# Antibody substitutions against a Streptomyces beta-galactosidase C-terminal domain

The antibody Fv covered a largely hydrophobic strand surface and adjoining loops on the C-terminal domain of a Streptomyces beta-galactosidase. Charged side chains bordered this patch.

Target: MTGPYAGHRDVETAHRVTPDGTTLLFLLNHGARAAHLTAHAPAADLLTGKRVERGDALPLGPRSVAVLRLQ

Starting Fv: VH: QVQLQESGPGLVKPSETLSLTCTVSGGSISGIIYLDGWIRQPPGKGLEWIGSILASGRTYYNPSLKSRVTISVDTSKNQFSLKMNSMTAADTAVYYCARGFAAINLDTGVVLRVIFLYWGQGTLVTVSS VL: QSALTQPPSVSGAPGQRVAISCTGSSAYIGADKYVHWYQQLPRTAPKLLIYGNNSRESGVPDRFSGSQSGTSASLVITGLQPEDEADYFCQSFDSSVGVVVFGTGTKVTVL

All structures and binding outcomes were computational predictions, and none was measured experimentally. Numbering is sequential along each chain. Each mutant was compared with the parent sequence, meaning the best design up to that point.

## Light-chain Tyr51 to Phe

Tyr51 to Phe was favored by the calculation and entered the parent sequence. Either ring at this framework position lay against target Ala44, Asp45, Leu46 and Gly49, suggesting that the site suited an aromatic ring without a polar hydroxyl.

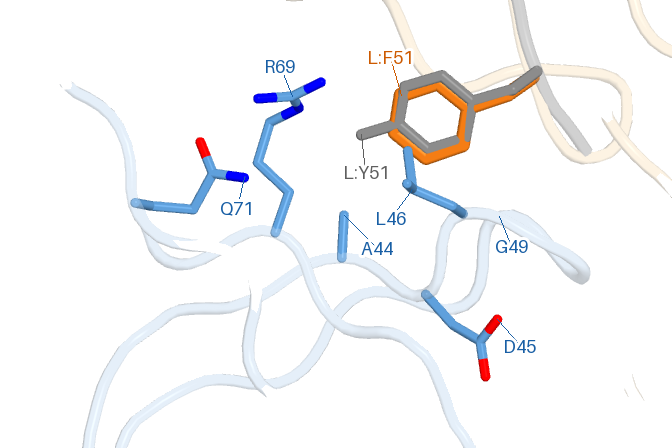
Light-chain Tyr51 to Phe near target Ala44, Asp45, Leu46 and Gly49, with the old side chain gray, the new one orange and target residues blue. These views use one predicted model apiece and draw its polar contacts as dashes; only those that persist from model to model count as bonds in the text.

## Heavy-chain Ile32 to Tyr, Ile33 to Ala and Asp107 to Ile

The calculation disfavored this mutant. In CDR-H1, Tyr32 still met target Leu28, while the shorter Ala33 kept Phe26 but lost Val65. In CDR-H3, Ile107 stayed against target Arg63 without a complementary charge. No substitution could be blamed individually.

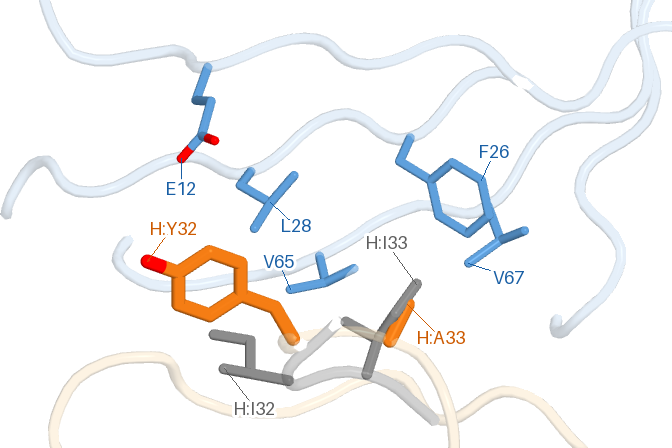
Heavy-chain Ile32 to Tyr and Ile33 to Ala near target Phe26, Leu28 and Val65.

## Heavy-chain Ile33 to Ala and Ile104 to Phe, light-chain Val100 to Ala

This combination was favored, and all three substitutions joined the parent sequence. Ala33 again gave up target Val65, but Phe104 in CDR-H3 now rested on it, where isoleucine had only grazed the surface. Heavy-chain Tyr34 also gained target Phe26, although peripheral contacts with Arg16, Pro19 and Asp20 were lost. Position 100 in CDR-L3 made no consistent contact either way. Better hydrophobic coverage may explain the shared gain.

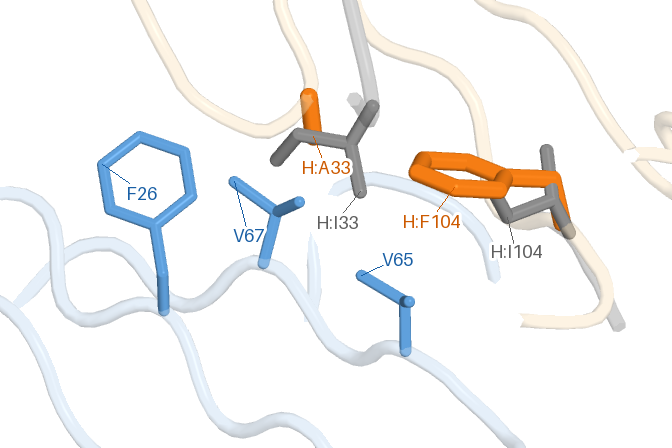
Heavy-chain Ile33 to Ala and Ile104 to Phe near target Phe26, Val65 and Val67.

## Heavy-chain Phe101 to Trp and Leu117 to Val, light-chain Phe51 to Leu

The mutant was strongly disfavored and could not be placed reliably on the target. In the parent sequence, Phe101 in CDR-H3 sat among target Leu24, Phe26, Leu46 and Val67, with Leu117 skimming Leu46 and Arg69. Crowding by tryptophan or loss of the light-chain ring could have contributed.

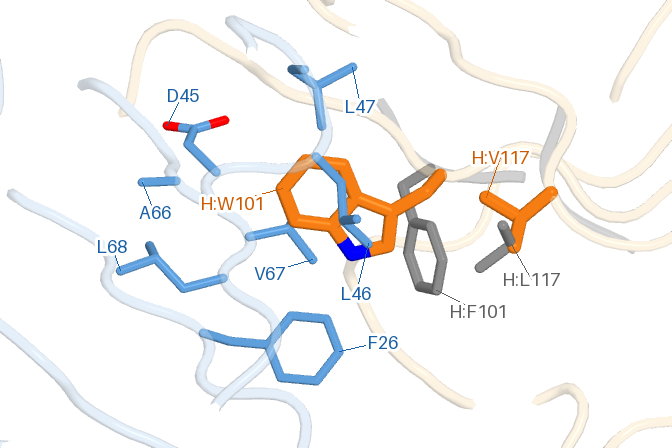
Heavy-chain Phe101 to Trp and Leu117 to Val, overlaid on the parent sequence's pose near target Phe26, Leu46 and Val67.

## Light-chain Phe51 to Tyr

Restoring tyrosine was disfavored, consistent with the earlier comparison. The ring kept target Ala44, Leu46 and Gly49 but lost Asp45, and heavy-chain Tyr34 left Phe26. A new backbone hydrogen bond between heavy-chain Phe104 and target Val65 evidently did not compensate.

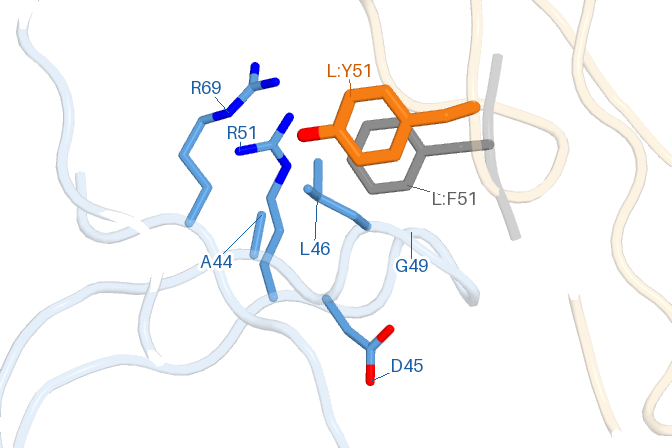
Light-chain Phe51 to Tyr near target Ala44, Asp45, Leu46 and Gly49.

## Heavy-chain Ile32 to Leu and Leu106 to Tyr

The calculation disfavored this pair. Leu32 shifted from target Leu28 to Ala14, Arg16 and Phe26. Tyr106 in CDR-H3 preserved leucine's contacts with target Leu28, His30, Arg63 and Val65, including the backbone hydrogen bond to Arg63. The light chain gained target Lys50 but lost some contact with Gly49 and Arg51, leaving no obvious cause.

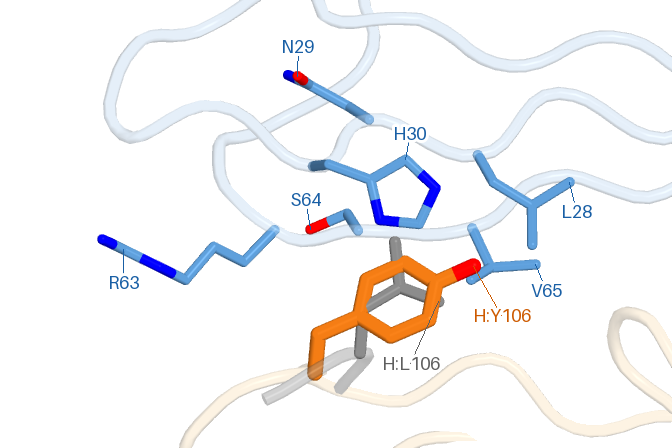
Heavy-chain Leu106 to Tyr near target Leu28, His30, Arg63 and Val65.

## Heavy-chain Ile32 to Asn, Phe101 to Leu and Asp107 to Tyr

This mutant was about neutral, so the parent sequence stayed. Asn32 traded target Leu28 for Phe26, Leu101 lost Leu24, and Tyr107 touched Arg63 without aspartate's salt bridge. Heavy-chain Tyr34 and Leu117 picked up target Leu24 and Leu46, respectively, perhaps offsetting the losses.

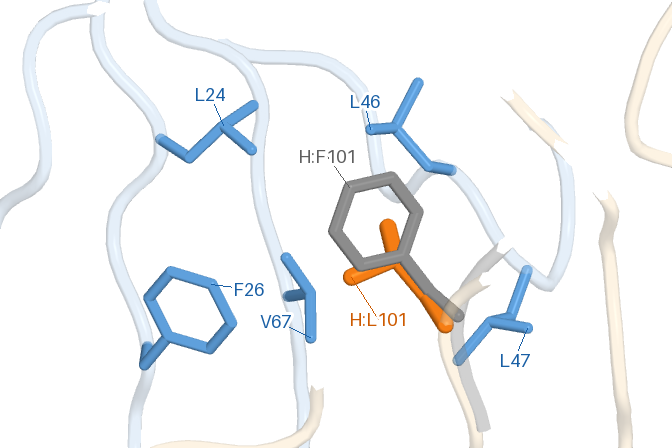
Heavy-chain Phe101 to Leu near target Leu24, Phe26, Leu46 and Val67.

## Heavy-chain Ile32 to Thr and Phe101 to Tyr, light-chain Arg56 to Gln

Together these substitutions were disfavored. Thr32 kept target Leu28 and added Phe26, while Gln56 in CDR-L2 retained the backbone hydrogen bond to target Arg51. Tyr101 lost target Leu46, making a hydroxyl in that nonpolar site a plausible suspect.

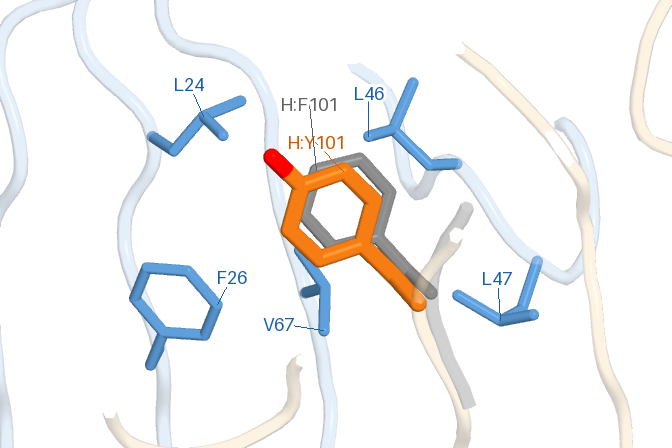
Heavy-chain Phe101 to Tyr near target Leu24, Phe26, Leu46 and Val67.

## Heavy-chain Ala103 to Leu

Ala103 to Leu was strongly disfavored by the calculation. This CDR-H3 alanine had only brushed target Leu47 and Val65. Leucine engaged Val65, but heavy-chain Tyr34 lost target Phe26 and heavy-chain Arg113 lost Thr48. The extra bulk probably displaced its neighbors.

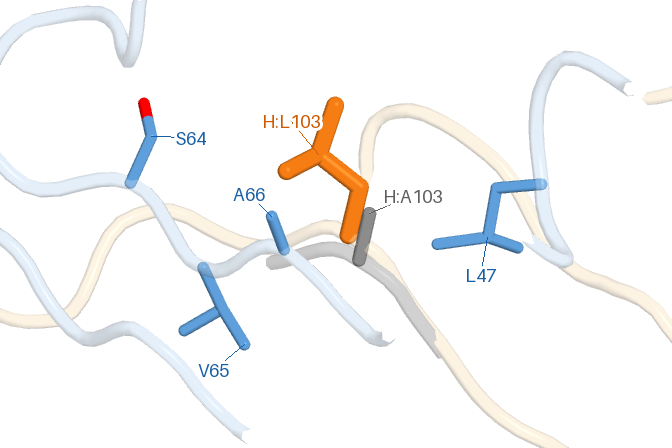
Heavy-chain Ala103 to Leu near target Leu47 and Val65.

## Heavy-chain Ile32 to Thr, light-chain Tyr34 to Pro

The pair was disfavored. Thr32 moved from target Leu28 to Phe26. Pro34 in CDR-L1 still touched target Thr48, but light-chain Ser55 no longer nestled against Gly49. Proline may have altered the loop, though its effect was not isolated.

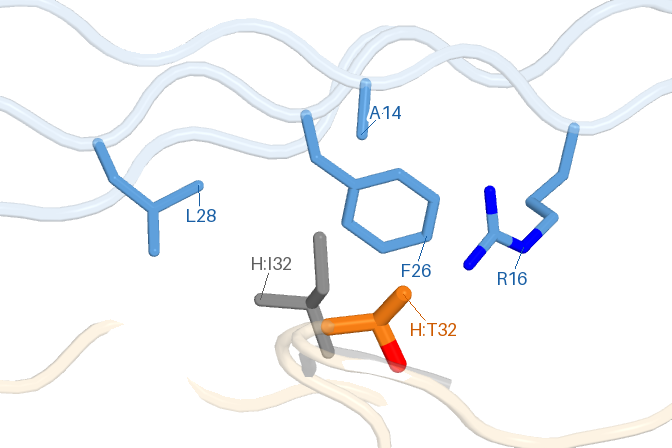
Heavy-chain Ile32 to Thr near target Phe26 and Leu28.

## Heavy-chain Phe101 to Leu

Alone, Phe101 to Leu made little predicted difference and was not retained. Leucine lost target Leu24 but held Phe26, Leu46 and Val67, while heavy-chain Phe104 gained a backbone hydrogen bond to Val65. The site apparently needed hydrophobicity more than aromaticity.

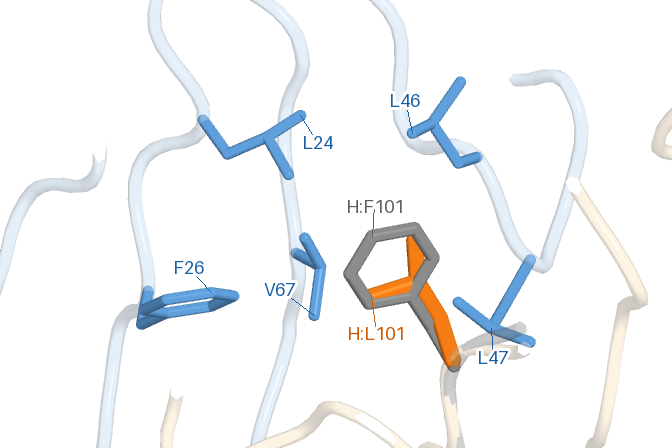
Heavy-chain Phe101 to Leu near target Leu24, Phe26, Leu46 and Val67.

## Heavy-chain Arg113 to Thr and Val114 to Leu

The calculation strongly disfavored this CDR-H3 mutant and gave no trustworthy complex. Arg113 had lain along target Leu47 and Thr48, with Val114 at the edge of Leu47. Threonine may have been too short to replace arginine, or leucine may have disturbed the loop.

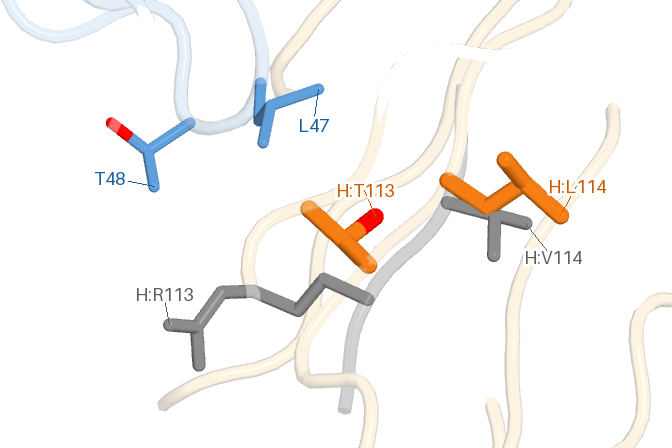
Heavy-chain Arg113 to Thr and Val114 to Leu near target Leu47 and Thr48.

## Heavy-chain Ser28 to Thr and Ile32 to Tyr

This CDR-H1 pair was favored and became part of the parent sequence. Tyr32 left target Leu28 and spread across Ala14, Arg16 and Phe26. Thr28 grazed target Pro19, where serine had made no stable contact, and heavy-chain Val2 also reached Pro19. Broader coverage may have helped, but Tyr32 could not take sole credit: it had appeared in a disfavored mutant, and Leu32 had reached the same residues in another.

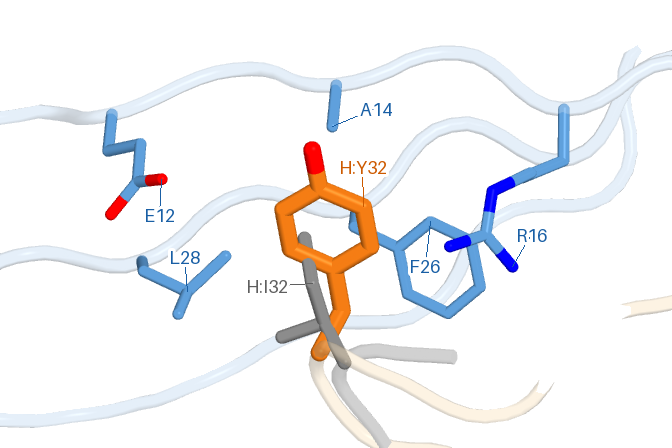
Heavy-chain Ile32 to Tyr near target Ala14, Arg16, Phe26 and Leu28.

## Light-chain Gly52 to Phe and Arg56 to Lys

These CDR-L2 substitutions were strongly disfavored, and the binding pose became uncertain. Gly52 had lain close to target Leu47, Thr48 and Gly49, while Arg56 had only skimmed Arg51. A ring replacing glycine seemed likelier to cause trouble than the conservative lysine.

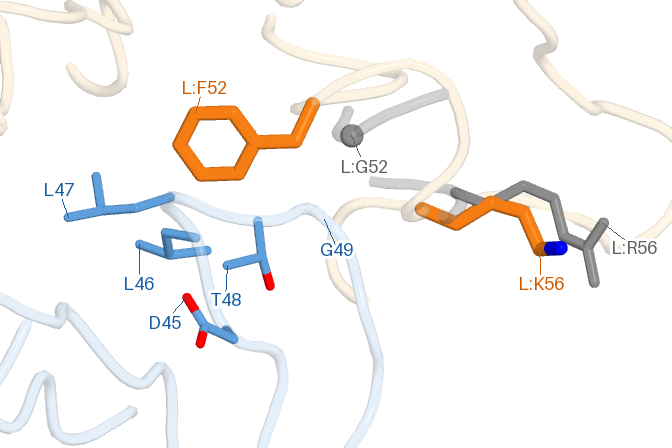
Light-chain Gly52 to Phe and Arg56 to Lys near target Leu47, Thr48 and Gly49.

## Heavy-chain Leu106 to Lys

The calculation strongly disfavored lysine here. It kept target Leu28, His30 and the backbone hydrogen bond to Arg63, but lost packing with Asn29, Arg63 and Val65. Heavy-chain Tyr32 also lost target Arg16. A positive charge probably suited neither the hydrophobic patch nor nearby Arg63.

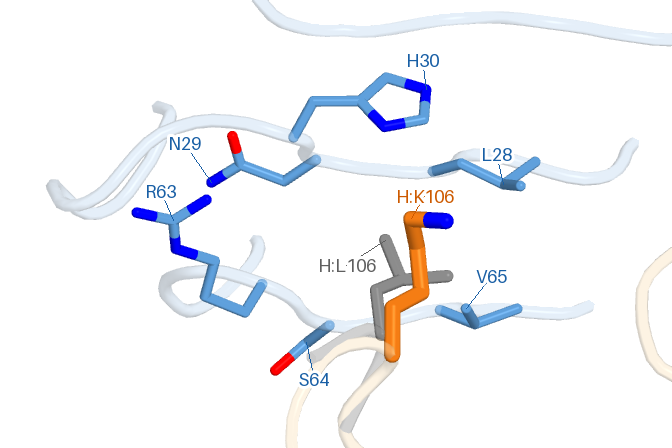
Heavy-chain Leu106 to Lys near target Leu28, His30, Arg63 and Val65.

## Light-chain Ser55 to Tyr

Ser55 to Tyr was disfavored. This CDR-L2 serine had hydrogen-bonded to target Arg51 and the Gly49 backbone. Tyrosine instead leaned on Ala44 and Arg51 and bonded to Gln71, apparently a poor exchange for serine's close polar fit.

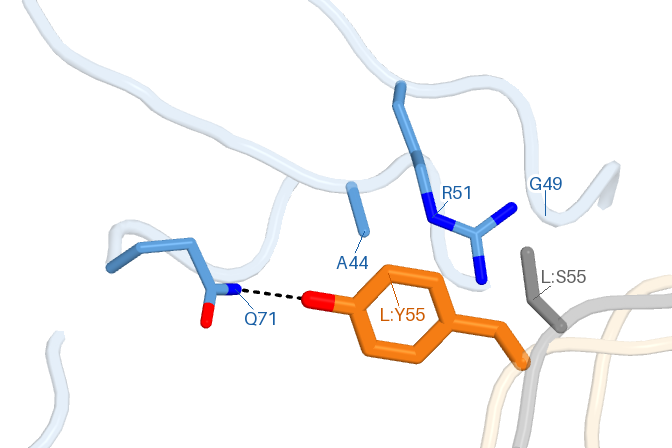
Light-chain Ser55 to Tyr near target Ala44, Gly49, Arg51 and Gln71.

## Heavy-chain Phe101 to Tyr

On its own, Phe101 to Tyr was disfavored by the calculation. The ring again lost target Leu46, and contacts with Pro19 and between heavy-chain Tyr34 and Phe26 also went. New CDR-H1 hydrogen bonds to target Glu12 and Arg16 did not rescue it, suggesting the hydroxyl fitted this hydrophobic site poorly.

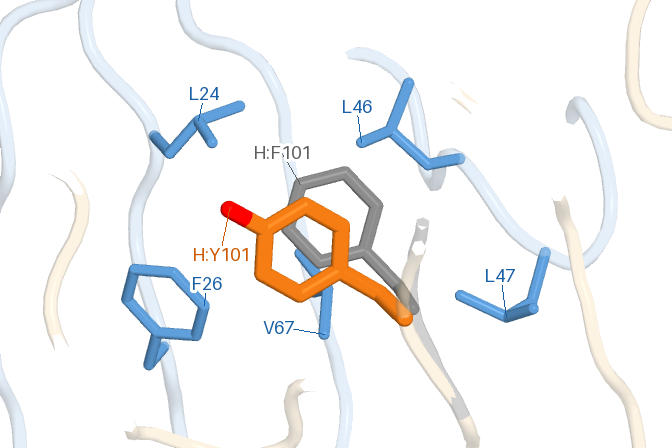
Heavy-chain Phe101 to Tyr near target Leu24, Phe26, Leu46 and Val67.

## What the target wanted from a binder

The best design combined heavy-chain Ser28 to Thr, Ile32 to Tyr, Ile33 to Ala and Ile104 to Phe with light-chain Tyr51 to Phe and Val100 to Ala. The calculation favored it strongly over the start and modelled its interface confidently.

Final Fv: VH: QVQLQESGPGLVKPSETLSLTCTVSGGTISGYAYLDGWIRQPPGKGLEWIGSILASGRTYYNPSLKSRVTISVDTSKNQFSLKMNSMTAADTAVYYCARGFAAFNLDTGVVLRVIFLYWGQGTLVTVSS VL: QSALTQPPSVSGAPGQRVAISCTGSSAYIGADKYVHWYQQLPRTAPKLLIFGNNSRESGVPDRFSGSQSGTSASLVITGLQPEDEADYFCQSFDSSVGVAVFGTGTKVTVL

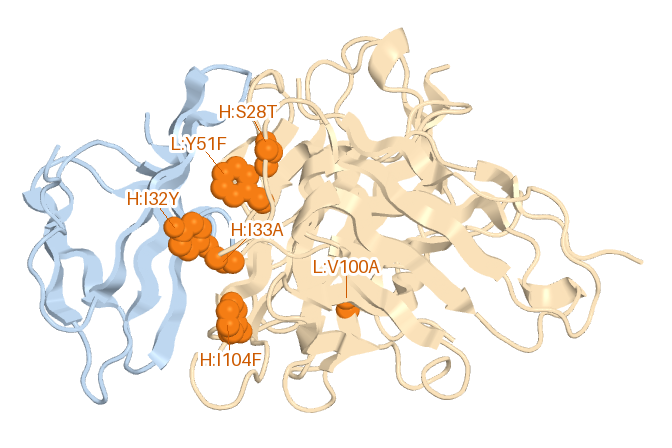
The final complex, with the target pale blue, the binder pale orange and side chains differing from the start as orange spheres.

The predictions favored a hydrophobic center: heavy-chain Phe or Leu at 101 against target Phe26, Leu46 and Val67, heavy-chain Leu106 against Leu28 and Val65, and light-chain Phe51 against Ala44, Leu46 and Gly49. Heavy-chain Tyr32, Ala33 and Phe104 covered more of the strands, though they were favored only in combinations.

At the rim, the predictions favored light-chain Ser55, small and able to hydrogen-bond to target Gly49 and Arg51. Heavy-chain Asp107 and light-chain Glu57 formed modelled salt bridges with target Arg63 and Arg69, respectively, but neither was shown to be essential.

The calculation argued against tyrosine at heavy-chain 101 or light-chain 51 and 55, positive charge at heavy-chain 106, and bulk at heavy-chain 103. Less certainly, it also favored keeping heavy-chain Arg113 and light-chain Gly52 beside target Leu47 and Thr48.